# A nanobody on a phosphoribosyltransferase domain: what does each substitution do?

## The surface and the starting design

The patch of the target that the binder covers mixes greasy and charged ground. Part of it is strand and loop, with exposed aromatic and aliphatic side chains. Beside these runs a helix that turns both greasy and acidic residues outward, with lysines close by. The target is a phosphoribosyltransferase domain-containing protein from an unclassified member of the Nitrososphaerota, and the binder is a nanobody. All structures and outcomes here are computed, not measured, so whether any design really binds is unknown.

Target sequence: MLADRIDAGIKLAEKLIHLKGQDCVVLGIPRGGIVVGDQVAKSLGCKLDVVISKKINPPGNREYAIGSIMPDGTVHWNYDVSAYLEGDYLEQEIEEKKAAVKDQLKKFRGKSDYNLKEKTVILVDDGIATGATVSVILKWLAKQMSHKVYVATPVVAADVYEEIKKNCDGVVALLIPTFFNAVSQFYEKFNEVEDKEVLNILSRHGN

Starting nanobody sequence: DVQLQASGGGSVQAGGSLRLSCVASQNNFSLEWAGWYRQVPGSQRERVALILGDRIRYAGSVEGRFTISRDNAKNSIYLQMNNLKPEDSAVYYCRAYDGDFYWGQGTQVTVSS

This is the structural model for those sequences.
């Protein structure tokens, strides 16, 4: 049981201290991943930045994700989406969500360009249940010419852990449970993180 | 800078065959989501065939006569068009998604009675 995101981030950073001294960048997945990533970046003495994606939804249901999209249009599909190929639905959904994720990126970063070439990148979330968000971000990171890419999280589902390992240079976690219903079940305190808190944290790292 | 180069159009008698090719200029360009479209003057472009991953869809008007295929080693998609009819006459375009949607230039297919 993790006390809160700050405690979890401190403990996670201890497992990453061997990377101190490398040219590292911590990429936090908002909103909770920024709180965890703040502690990691502070401990390693490296930069913290934000990375985001948005869900691609099926027709008539905004609560499920059939895939995820990055601001540059990189897509990861969670399911076989062939049932949605009739008409223009997927094309329209892709264009809408690409625009929306670009807008959200501008709100958090103010710009779309990253400088990740030859950096050691540490992608951080506060917990990884299905891996859909991490998967699309790793697909995007594969195009950034980084030196190394690690995924770090306080808690990750065991089957997702094995899948993520295939697509990066290493996964660091505190808990790897086989039974995983929600990220919140592994935290004593798991309050909603507001956009203001994310922006305040990023500004303290020169963003 | 991505370019899709479509070729293989031409004139053919009804009942004949043509094979269209579309080559992407970048070697690591994704063809996971790609297809063929056609347009007659005065009409909107219509989707003829589509690949998404391992799945393929055809317009009802061409099903059984046209076959889309993908060769990732050649960075290409193809459209084999059999038993061509005069109503298949159009400018044919390939389209693919890799971060954005890209169109190929058209190749004219003309089917005579």
């Amino acid at each position: 049981m993790l006390a809160d995101r700050i405690d979890a981030g401190i403990k996670l950073a201890e497992k990453l201290i061997h990377l101190k001294g490398q040219d590292c960048v911590v990429l936090g997945i908002p909103r909770g991943g920024i709180v965890v990533g703040d502690q990691v970046a502070k401990s390693l003495g490296c930069k913290l930045d934000v990375v985001i994606s948005k869900k691609i939804n099926p027709p008539g249901n905004r609560e499920y994700a059939i895939g995820s999209i990055m601001p540059d249009g990189t897509v990861h599909w969670n399911y076989d989406v062939s049932a949605y190929l009739e008409g223009d639905y997927l094309e329209q959904e892709i264009e809408e969500k690409k625009a929306a994720v670009k807008d959200q990126l501008k709100k958090f970063r103010g710009k779309s360009d990253y400088n990740l070439k030859e950096k050691t990148v540490i992608l951080v979330d506060d917990g990884i249940a299905t891996g859909a968000t991490v998967s699309v971000i790793l697909k995007w990171l594969a195009k950034q010419m980084s030196h190394k890419v690690y995924v770090a999280t306080p808690v990750v589902a065991a089957d997702v852990y094995e899948e993520i390992k295939k697509n990066c240079d290493g996964v660091v976690a505190l808990l790897i449970p086989t039974f995983f219903n929600a990220v919140s079940q592994f935290y004593e305190k798991f309050n909603e993180v507001e956009d203001k808190e994310v922006l305040n944290i990023l500004s303290r790292h020169g963003n | 800078d991505v370019q899709l180069q479509a070729s293989g159009g031409g004139s053919v008698q009804a009942g004949g065959s043509l094979r269209l090719s579309c080559v992407a200029s970048q070697n690591n360009f994704s063809l996971e989501w790609a297809g063929w479209y056609r347009q007659v003057p005065g009409s909107q472009r219509e989707r003829v065939a589509l690949i998404l991953g391992d799945r393929i869809r055809y317009a009802g008007s061409v099903e059984g006569r046209f076959t889309i295929s993908r060769d990732n080693a050649k960075n290409s998609i193809y459209l084999q068009m059999n038993n061509l009819k005069p109503e298949d006459s159009a400018v044919y375009y390939c389209r693919a998604y890799d971060g954005d949607f890209y169109w190929g230039q058209g190749t004219q297919v003309t089917v005579s009675s």

Residues are numbered sequentially along each chain, not by an antibody scheme.

In the starting model, binder W33 (CDR1) lies against target W77, L90, E91 and I94. From CDR2, L50 and L52 cover target L85, R55 pairs with D80, and R57 pairs with E86. From CDR3, R95 pairs with E91, Y97 reaches V75 and I94, and F101 rests on E91. This design is the first current lead.

## Round 1: W33P+Y97N

Q: W33 touches target W77, L90, E91 and I94. Y97 hydrogen-bonds to the backbone of G73 and contacts V75 and I94. What happens when proline and asparagine replace them?

A: The pair is predicted to be severely harmful, and the current lead stays. Neither new residue has a placement the model can be trusted on. Two aromatic rings leave a greasy area together, which probably matters, though the pair cannot say which loss weighs more.

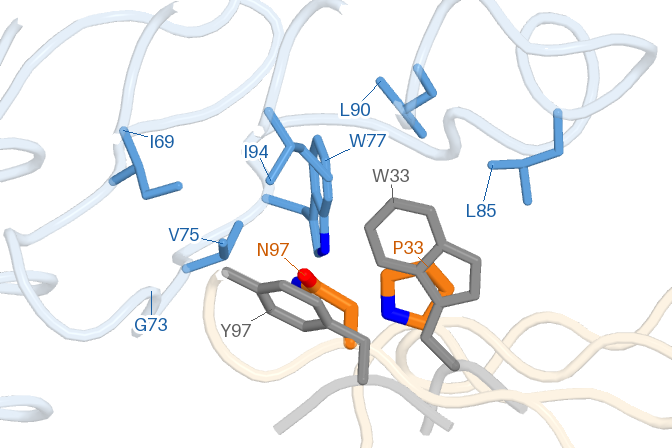
Close-up of W33P+Y97N near target W77, L90, I94, V75 and G73, with the old side chains gray, the new ones orange and the target's residues blue. Each close-up shows one of several predicted models, with close polar atoms joined by dashes; some don't hold up in repeat predictions, and the text doesn't count them.

## Round 2: F101Y

Q: F101, in CDR3, rests on target E91. Tyrosine keeps the ring and adds a hydroxyl. Does that suit the spot?

A: This substitution is expected to hurt, plainly but not drastically, so F101 stays. The model gives no dependable position for Y101, and the contacts do not explain the drop. The added polar group may simply fit less well here.

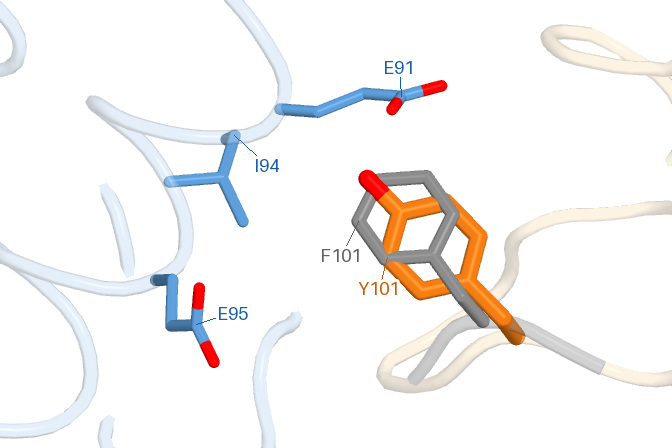
Close-up of F101Y with target E91, I94 and E95.

## Round 3: L50W

Q: L50, in CDR2, sits against target L85. Would a much larger greasy side chain, tryptophan, change the outcome?

A: It is predicted to be harmless, with a result about level with the current lead, which is kept. W50 still covers L85, but the neighboring binder residue R57 loses its hydrogen bond to the backbone of S82. A greasy residue of either size seems acceptable beside a leucine.

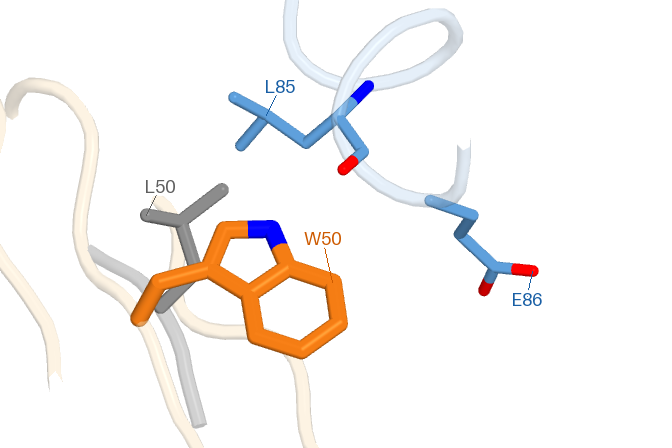
Close-up of L50W with target L85 and E86.

## Round 4: W33Y+R95H

Q: W33 covers target W77, L90, E91 and I94, while R95 (CDR3) forms a salt bridge with E91. How do tyrosine and histidine compare?

A: Together they are expected to hurt badly, and the current lead is unchanged. Neither residue can be placed reliably. Histidine carries a positive charge less dependably than arginine, which may weaken the pairing with E91, but the smaller ring at position 33 could matter as much.

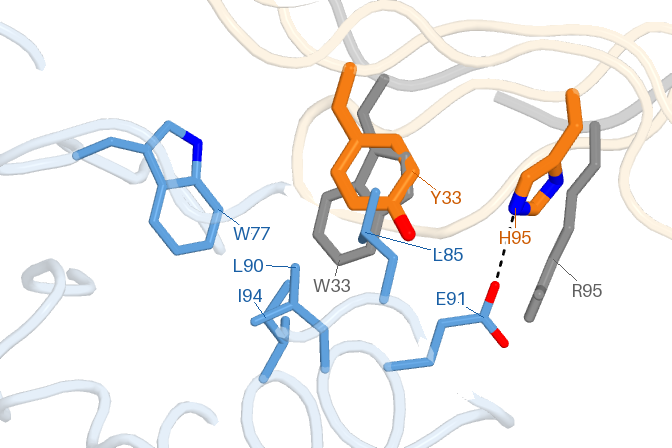
Close-up of W33Y+R95H with target W77, L85, L90, E91 and I94.

## Round 5: G99L+F101K

Q: G99, in CDR3, uses its backbone to hydrogen-bond to target K98, and F101 rests on E91. What do leucine and lysine do in their places?

A: A large loss is predicted, making this pair harmful, and the current lead holds. The model commits to no pose for either side chain. L99 brings grease to a polar neighborhood, a possible cause; K101 could in principle attract E91, yet no such contact is established.

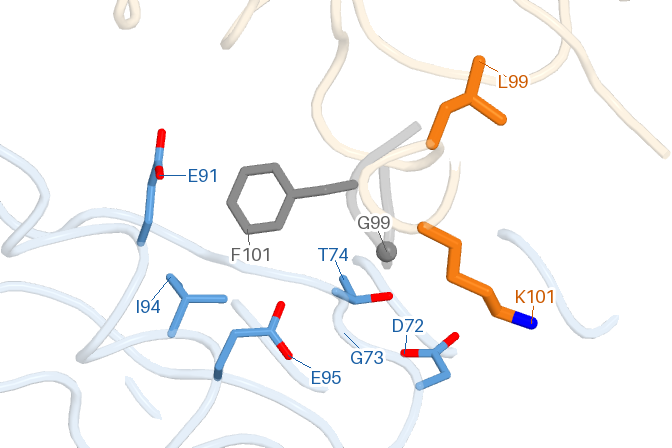
Close-up of G99L+F101K, laid onto the earlier design's pose, with target D72, G73, T74, E91, I94 and E95.

## Round 6: L52F+Y97V

Q: L52, in CDR2, touches target V81 and L85. Y97 bonds to the G73 backbone and contacts V75 and I94. Can phenylalanine and valine take over?

A: The pair is predicted to be harmful by a wide margin, so both original residues remain. No reliable contacts emerge for F52 or V97. Valine has no polar group in its side chain to replace the tyrosine's hydrogen bond, a likely part of the problem, but the share due to L52F is unknown.

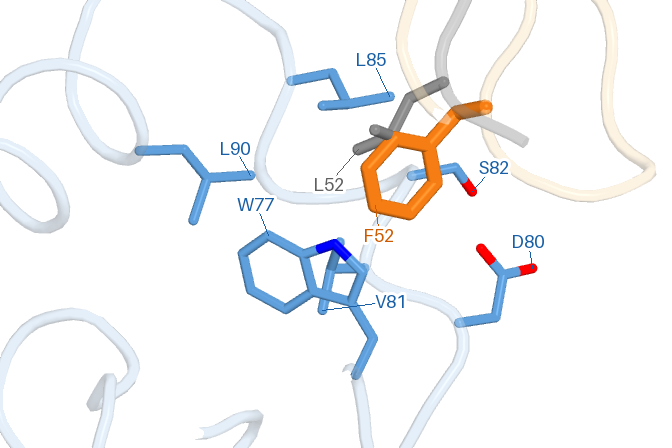
Close-up of L52F with target W77, D80, V81, S82, L85 and L90.

## Round 7: R57D+F101G

Q: R57, in CDR2, hydrogen-bonds to the backbone of target S82, touches L85 and forms a salt bridge with E86. F101 lies on E91. What follows from aspartate and glycine?

A: These substitutions are expected to hurt severely, and the current lead survives. Where the new residues sit is uncertain. D57 would put a negative charge near the negative E86, a plausible source of repulsion, while G101 gives up a whole side chain.

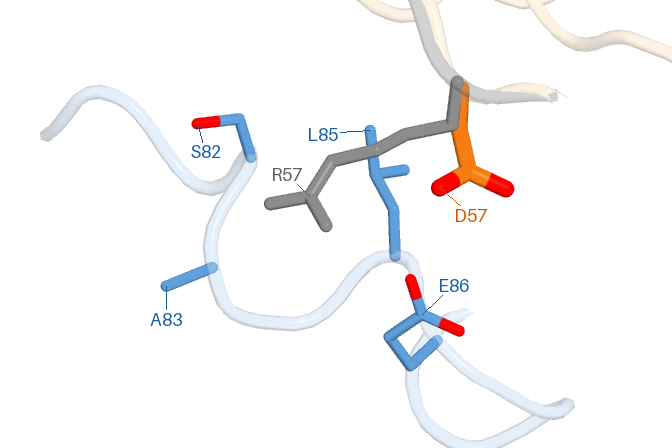
Close-up of R57D, laid onto the earlier design's pose, with target S82, A83, L85 and E86.

## Round 8: W33R+D100K

Q: W33 covers target W77, L90, E91 and I94. D100, in CDR3, pairs with K98 but also lies near the like-charged E95. What if both positions become positive?

A: The result is predicted to be far worse, a harmful pair, and the current lead is retained. The model offers no firm contacts for R33 or K100. Lysine would face K98 with the same charge, and arginine is a poor stand-in for a greasy ring; either could contribute.

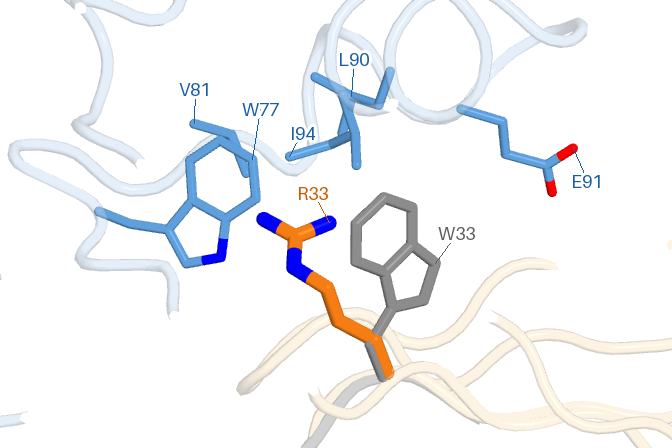
Close-up of W33R, laid onto the earlier design's pose, with target W77, V81, L90, E91 and I94.

## Round 9: W33T+G99Y

Q: W33 makes its broad contact with target W77, L90, E91 and I94, and the G99 backbone bonds to K98. Do threonine and tyrosine serve here?

A: They are expected to hurt, again by a large amount, so nothing is carried forward. Both new residues lack a trustworthy pose. Threonine is far too small to cover what tryptophan covers, a likely cost; the effect of Y99 cannot be separated from it.

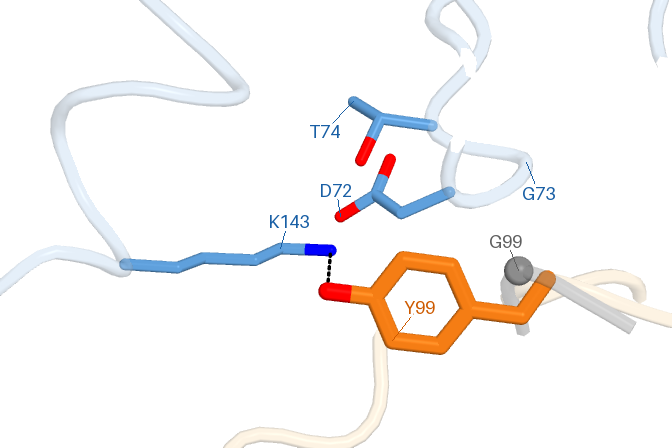
Close-up of G99Y with target D72, G73, T74 and K143.

## Round 10: I56T+G99N

Q: I56, in CDR2, has no steady contact with the target, and G99 offers only its backbone bond to K98. What do threonine and asparagine bring?

A: The pair is predicted to be helpful, a clear gain, and becomes the current lead. T56 still has no steady contact. N99 keeps the backbone bond to K98, while its side chain hydrogen-bonds to D72, to the D72 backbone and to K143, and it also touches G73. A small polar side chain plausibly suits this polar spot, though the two substitutions were not tested apart.

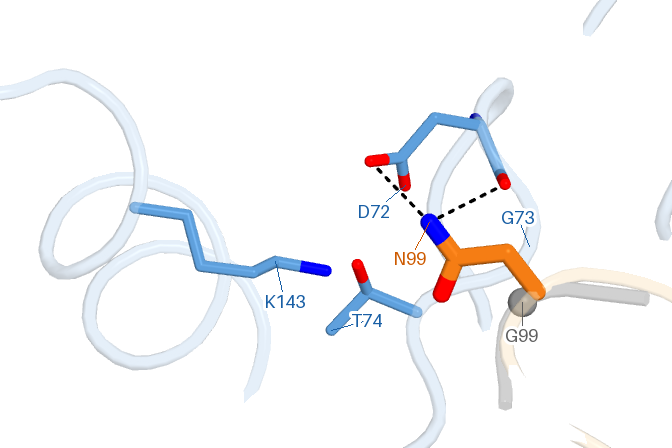
Close-up of G99N with target D72, G73, T74 and K143.

## Round 11: L52F+Y97I

Q: In the current lead, L52 touches target L85, and Y97 bonds to the G73 backbone and contacts V75 and I94. Does isoleucine at 97, with phenylalanine at 52, keep the interface together?

A: This is expected to hurt a great deal, and I56T+G99N remains the current lead. Neither new side chain is placed with confidence. Isoleucine is greasy but cannot replace the tyrosine's side-chain hydrogen bond, a probable weakness.

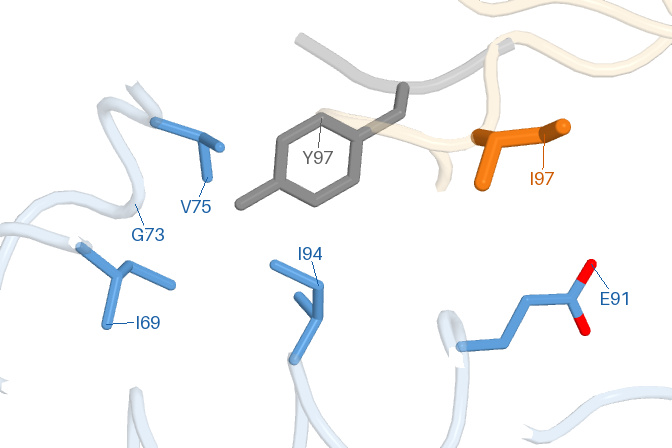
Close-up of Y97I, laid onto the earlier design's pose, with target I69, G73, V75, E91 and I94.

## Round 12: G53L+R57N

Q: G53, in CDR2, makes no steady contact. R57 bonds to the S82 backbone, touches target L85 and pairs with E86. What do leucine and asparagine change?

A: Together they are predicted to be helpful, plainly so, and both join the current lead. L53 now covers W77, and neighboring L52 reaches W77 too. N57 keeps only L85, and F101 loses a contact with E95. Added greasy cover on W77 may outweigh the lost salt bridge, but the pair does not isolate either substitution.

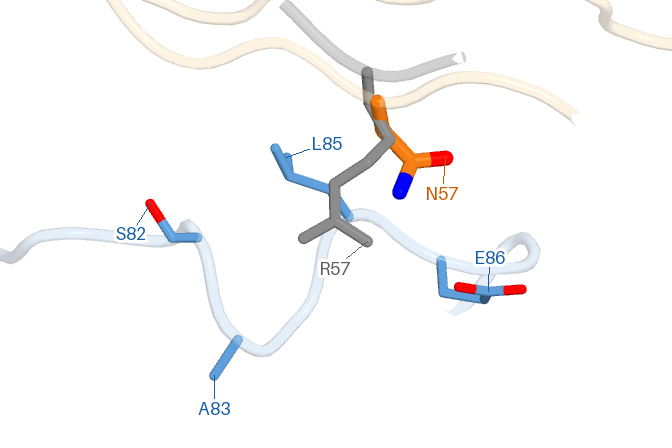
Close-up of R57N with target S82, A83, L85 and E86.

## Round 13: R95N+F101L

Q: R95 forms a salt bridge with target E91, and F101 rests on the same residue. How do asparagine and leucine fare?

A: A severe loss is predicted; the pair is harmful and is not kept. N95 has no steady contact, and L101 only grazes E91. Binder L52 also lets go of L85 and R55 of S82, while R47 gains L85. Losing the positive charge opposite E91 is a likely factor.

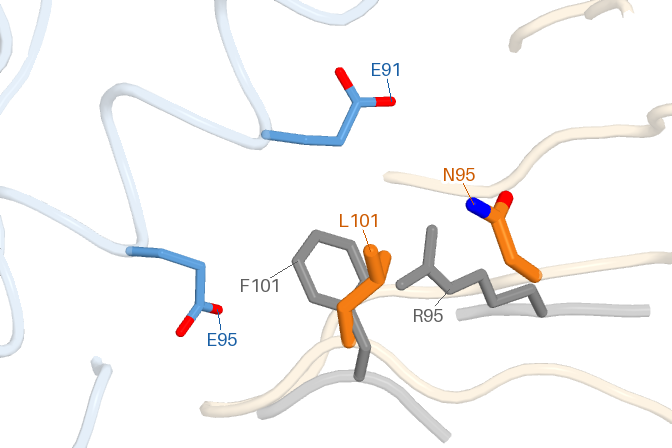
Close-up of R95N+F101L with target E91 and E95.

## Round 14: F101L

Q: With R95 in place, F101 still lies on target E91. What does leucine do there alone?

A: It is expected to hurt, though less than when joined to R95N, so F101 stays. L101 keeps its contact with E91, which leaves the drop unexplained by contacts; the lost aromatic ring may play a part. The comparison suggests that R95N does harm of its own.

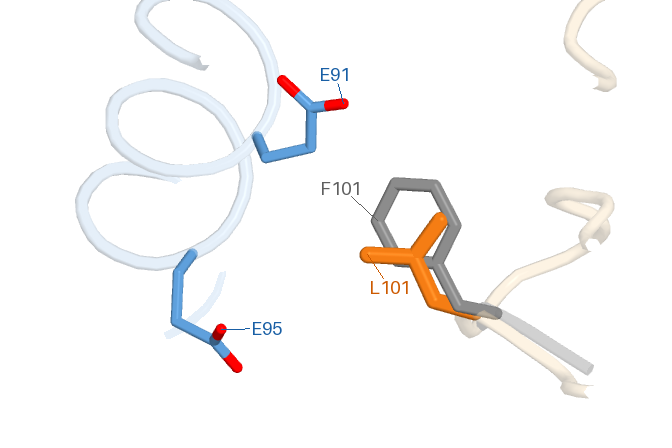
Close-up of F101L with target E91 and E95.

## Round 15: R55Y

Q: R55, in CDR2, pairs with target D80 and touches S82. Can an uncharged aromatic residue work here?

A: Tyrosine is predicted to be helpful, a clear gain from a single substitution, and R55Y enters the current lead. Y55 gives up the salt bridge but hydrogen-bonds to the backbone of Y79 and keeps S82. A ring with a polar group seems to suit this loop, although the contacts alone do not show why it beats arginine.

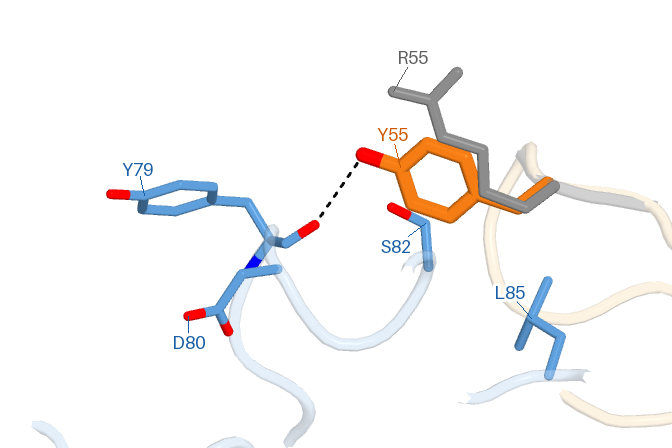
Close-up of R55Y with target Y79, D80, S82 and L85.

## Round 16: Y97L+F101H

Q: Y97 bonds to the backbone of target G73 and contacts V75 and I94, while F101 lies on E91. Do leucine and histidine hold these places?

A: The pair is expected to hurt heavily, and the current lead stands. The model settles on no position for either residue. Leucine, like valine and isoleucine, lacks a polar group for the bond to G73, a likely cost, with F101H adding an unknown share.

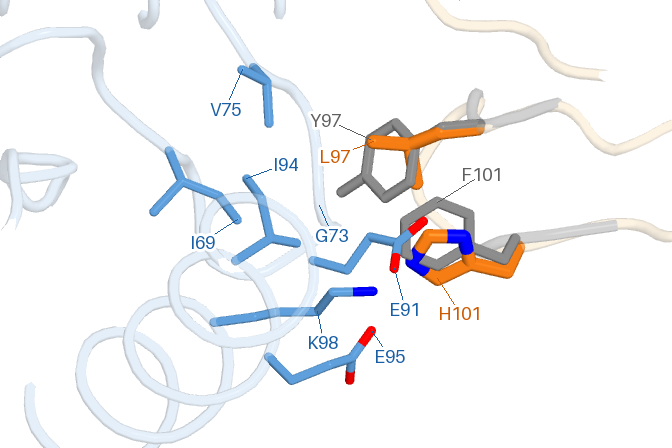
Close-up of Y97L+F101H, laid onto the earlier design's pose, with target I69, G73, V75, E91, I94, E95 and K98.

## The best design

The best design carries I56T+G99N+G53L+R57N+R55Y and is predicted to be far better than the start.

Best nanobody sequence: DVQLQASGGGSVQAGGSLRLSCVASQNNFSLEWAGWYRQVPGSQRERVALILLDYTNYAGSVEGRFTISRDNAKNSIYLQMNNLKPEDSAVYYCRAYDNDFYWGQGTQVTVSS

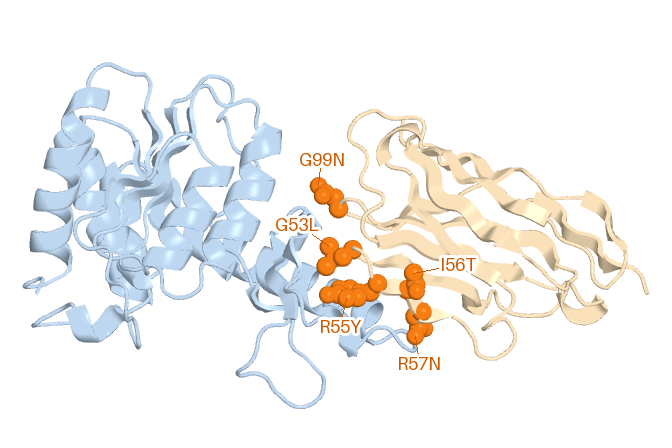
The whole final complex, with the target pale blue, the binder pale orange and the side chains that differ from the start as orange spheres.

## What this target wants from a binder

The predictions favor a large aromatic residue at position 33, where tryptophan covers W77, L90, E91 and I94. Proline, tyrosine, arginine and threonine all go with large losses, but always beside a second substitution. Position 97 seems to want tyrosine, which combines greasy contact with V75 and I94 and a hydrogen bond to the G73 backbone. Asparagine, valine, isoleucine and leucine all fail there, again only in pairs.

Position 95 favors a positive charge facing E91. Position 101 favors phenylalanine itself, since tyrosine and leucine are each predicted to hurt alone. In CDR2, greasy side chains suit positions 50, 52 and 53, near L85 and W77, though phenylalanine at 52 is untested apart from changes at 97. Tyrosine suits position 55, the clearest single gain.

At position 99, small and polar looks best, with asparagine reaching D72 and K143; its partner I56T makes no steady contact, but its share is untested. At 57, asparagine is tolerated alongside G53L, while aspartate near E86 is best avoided. Above all, the predictions advise against trading away the aromatic residues at 33 and 97 or the charge at 95.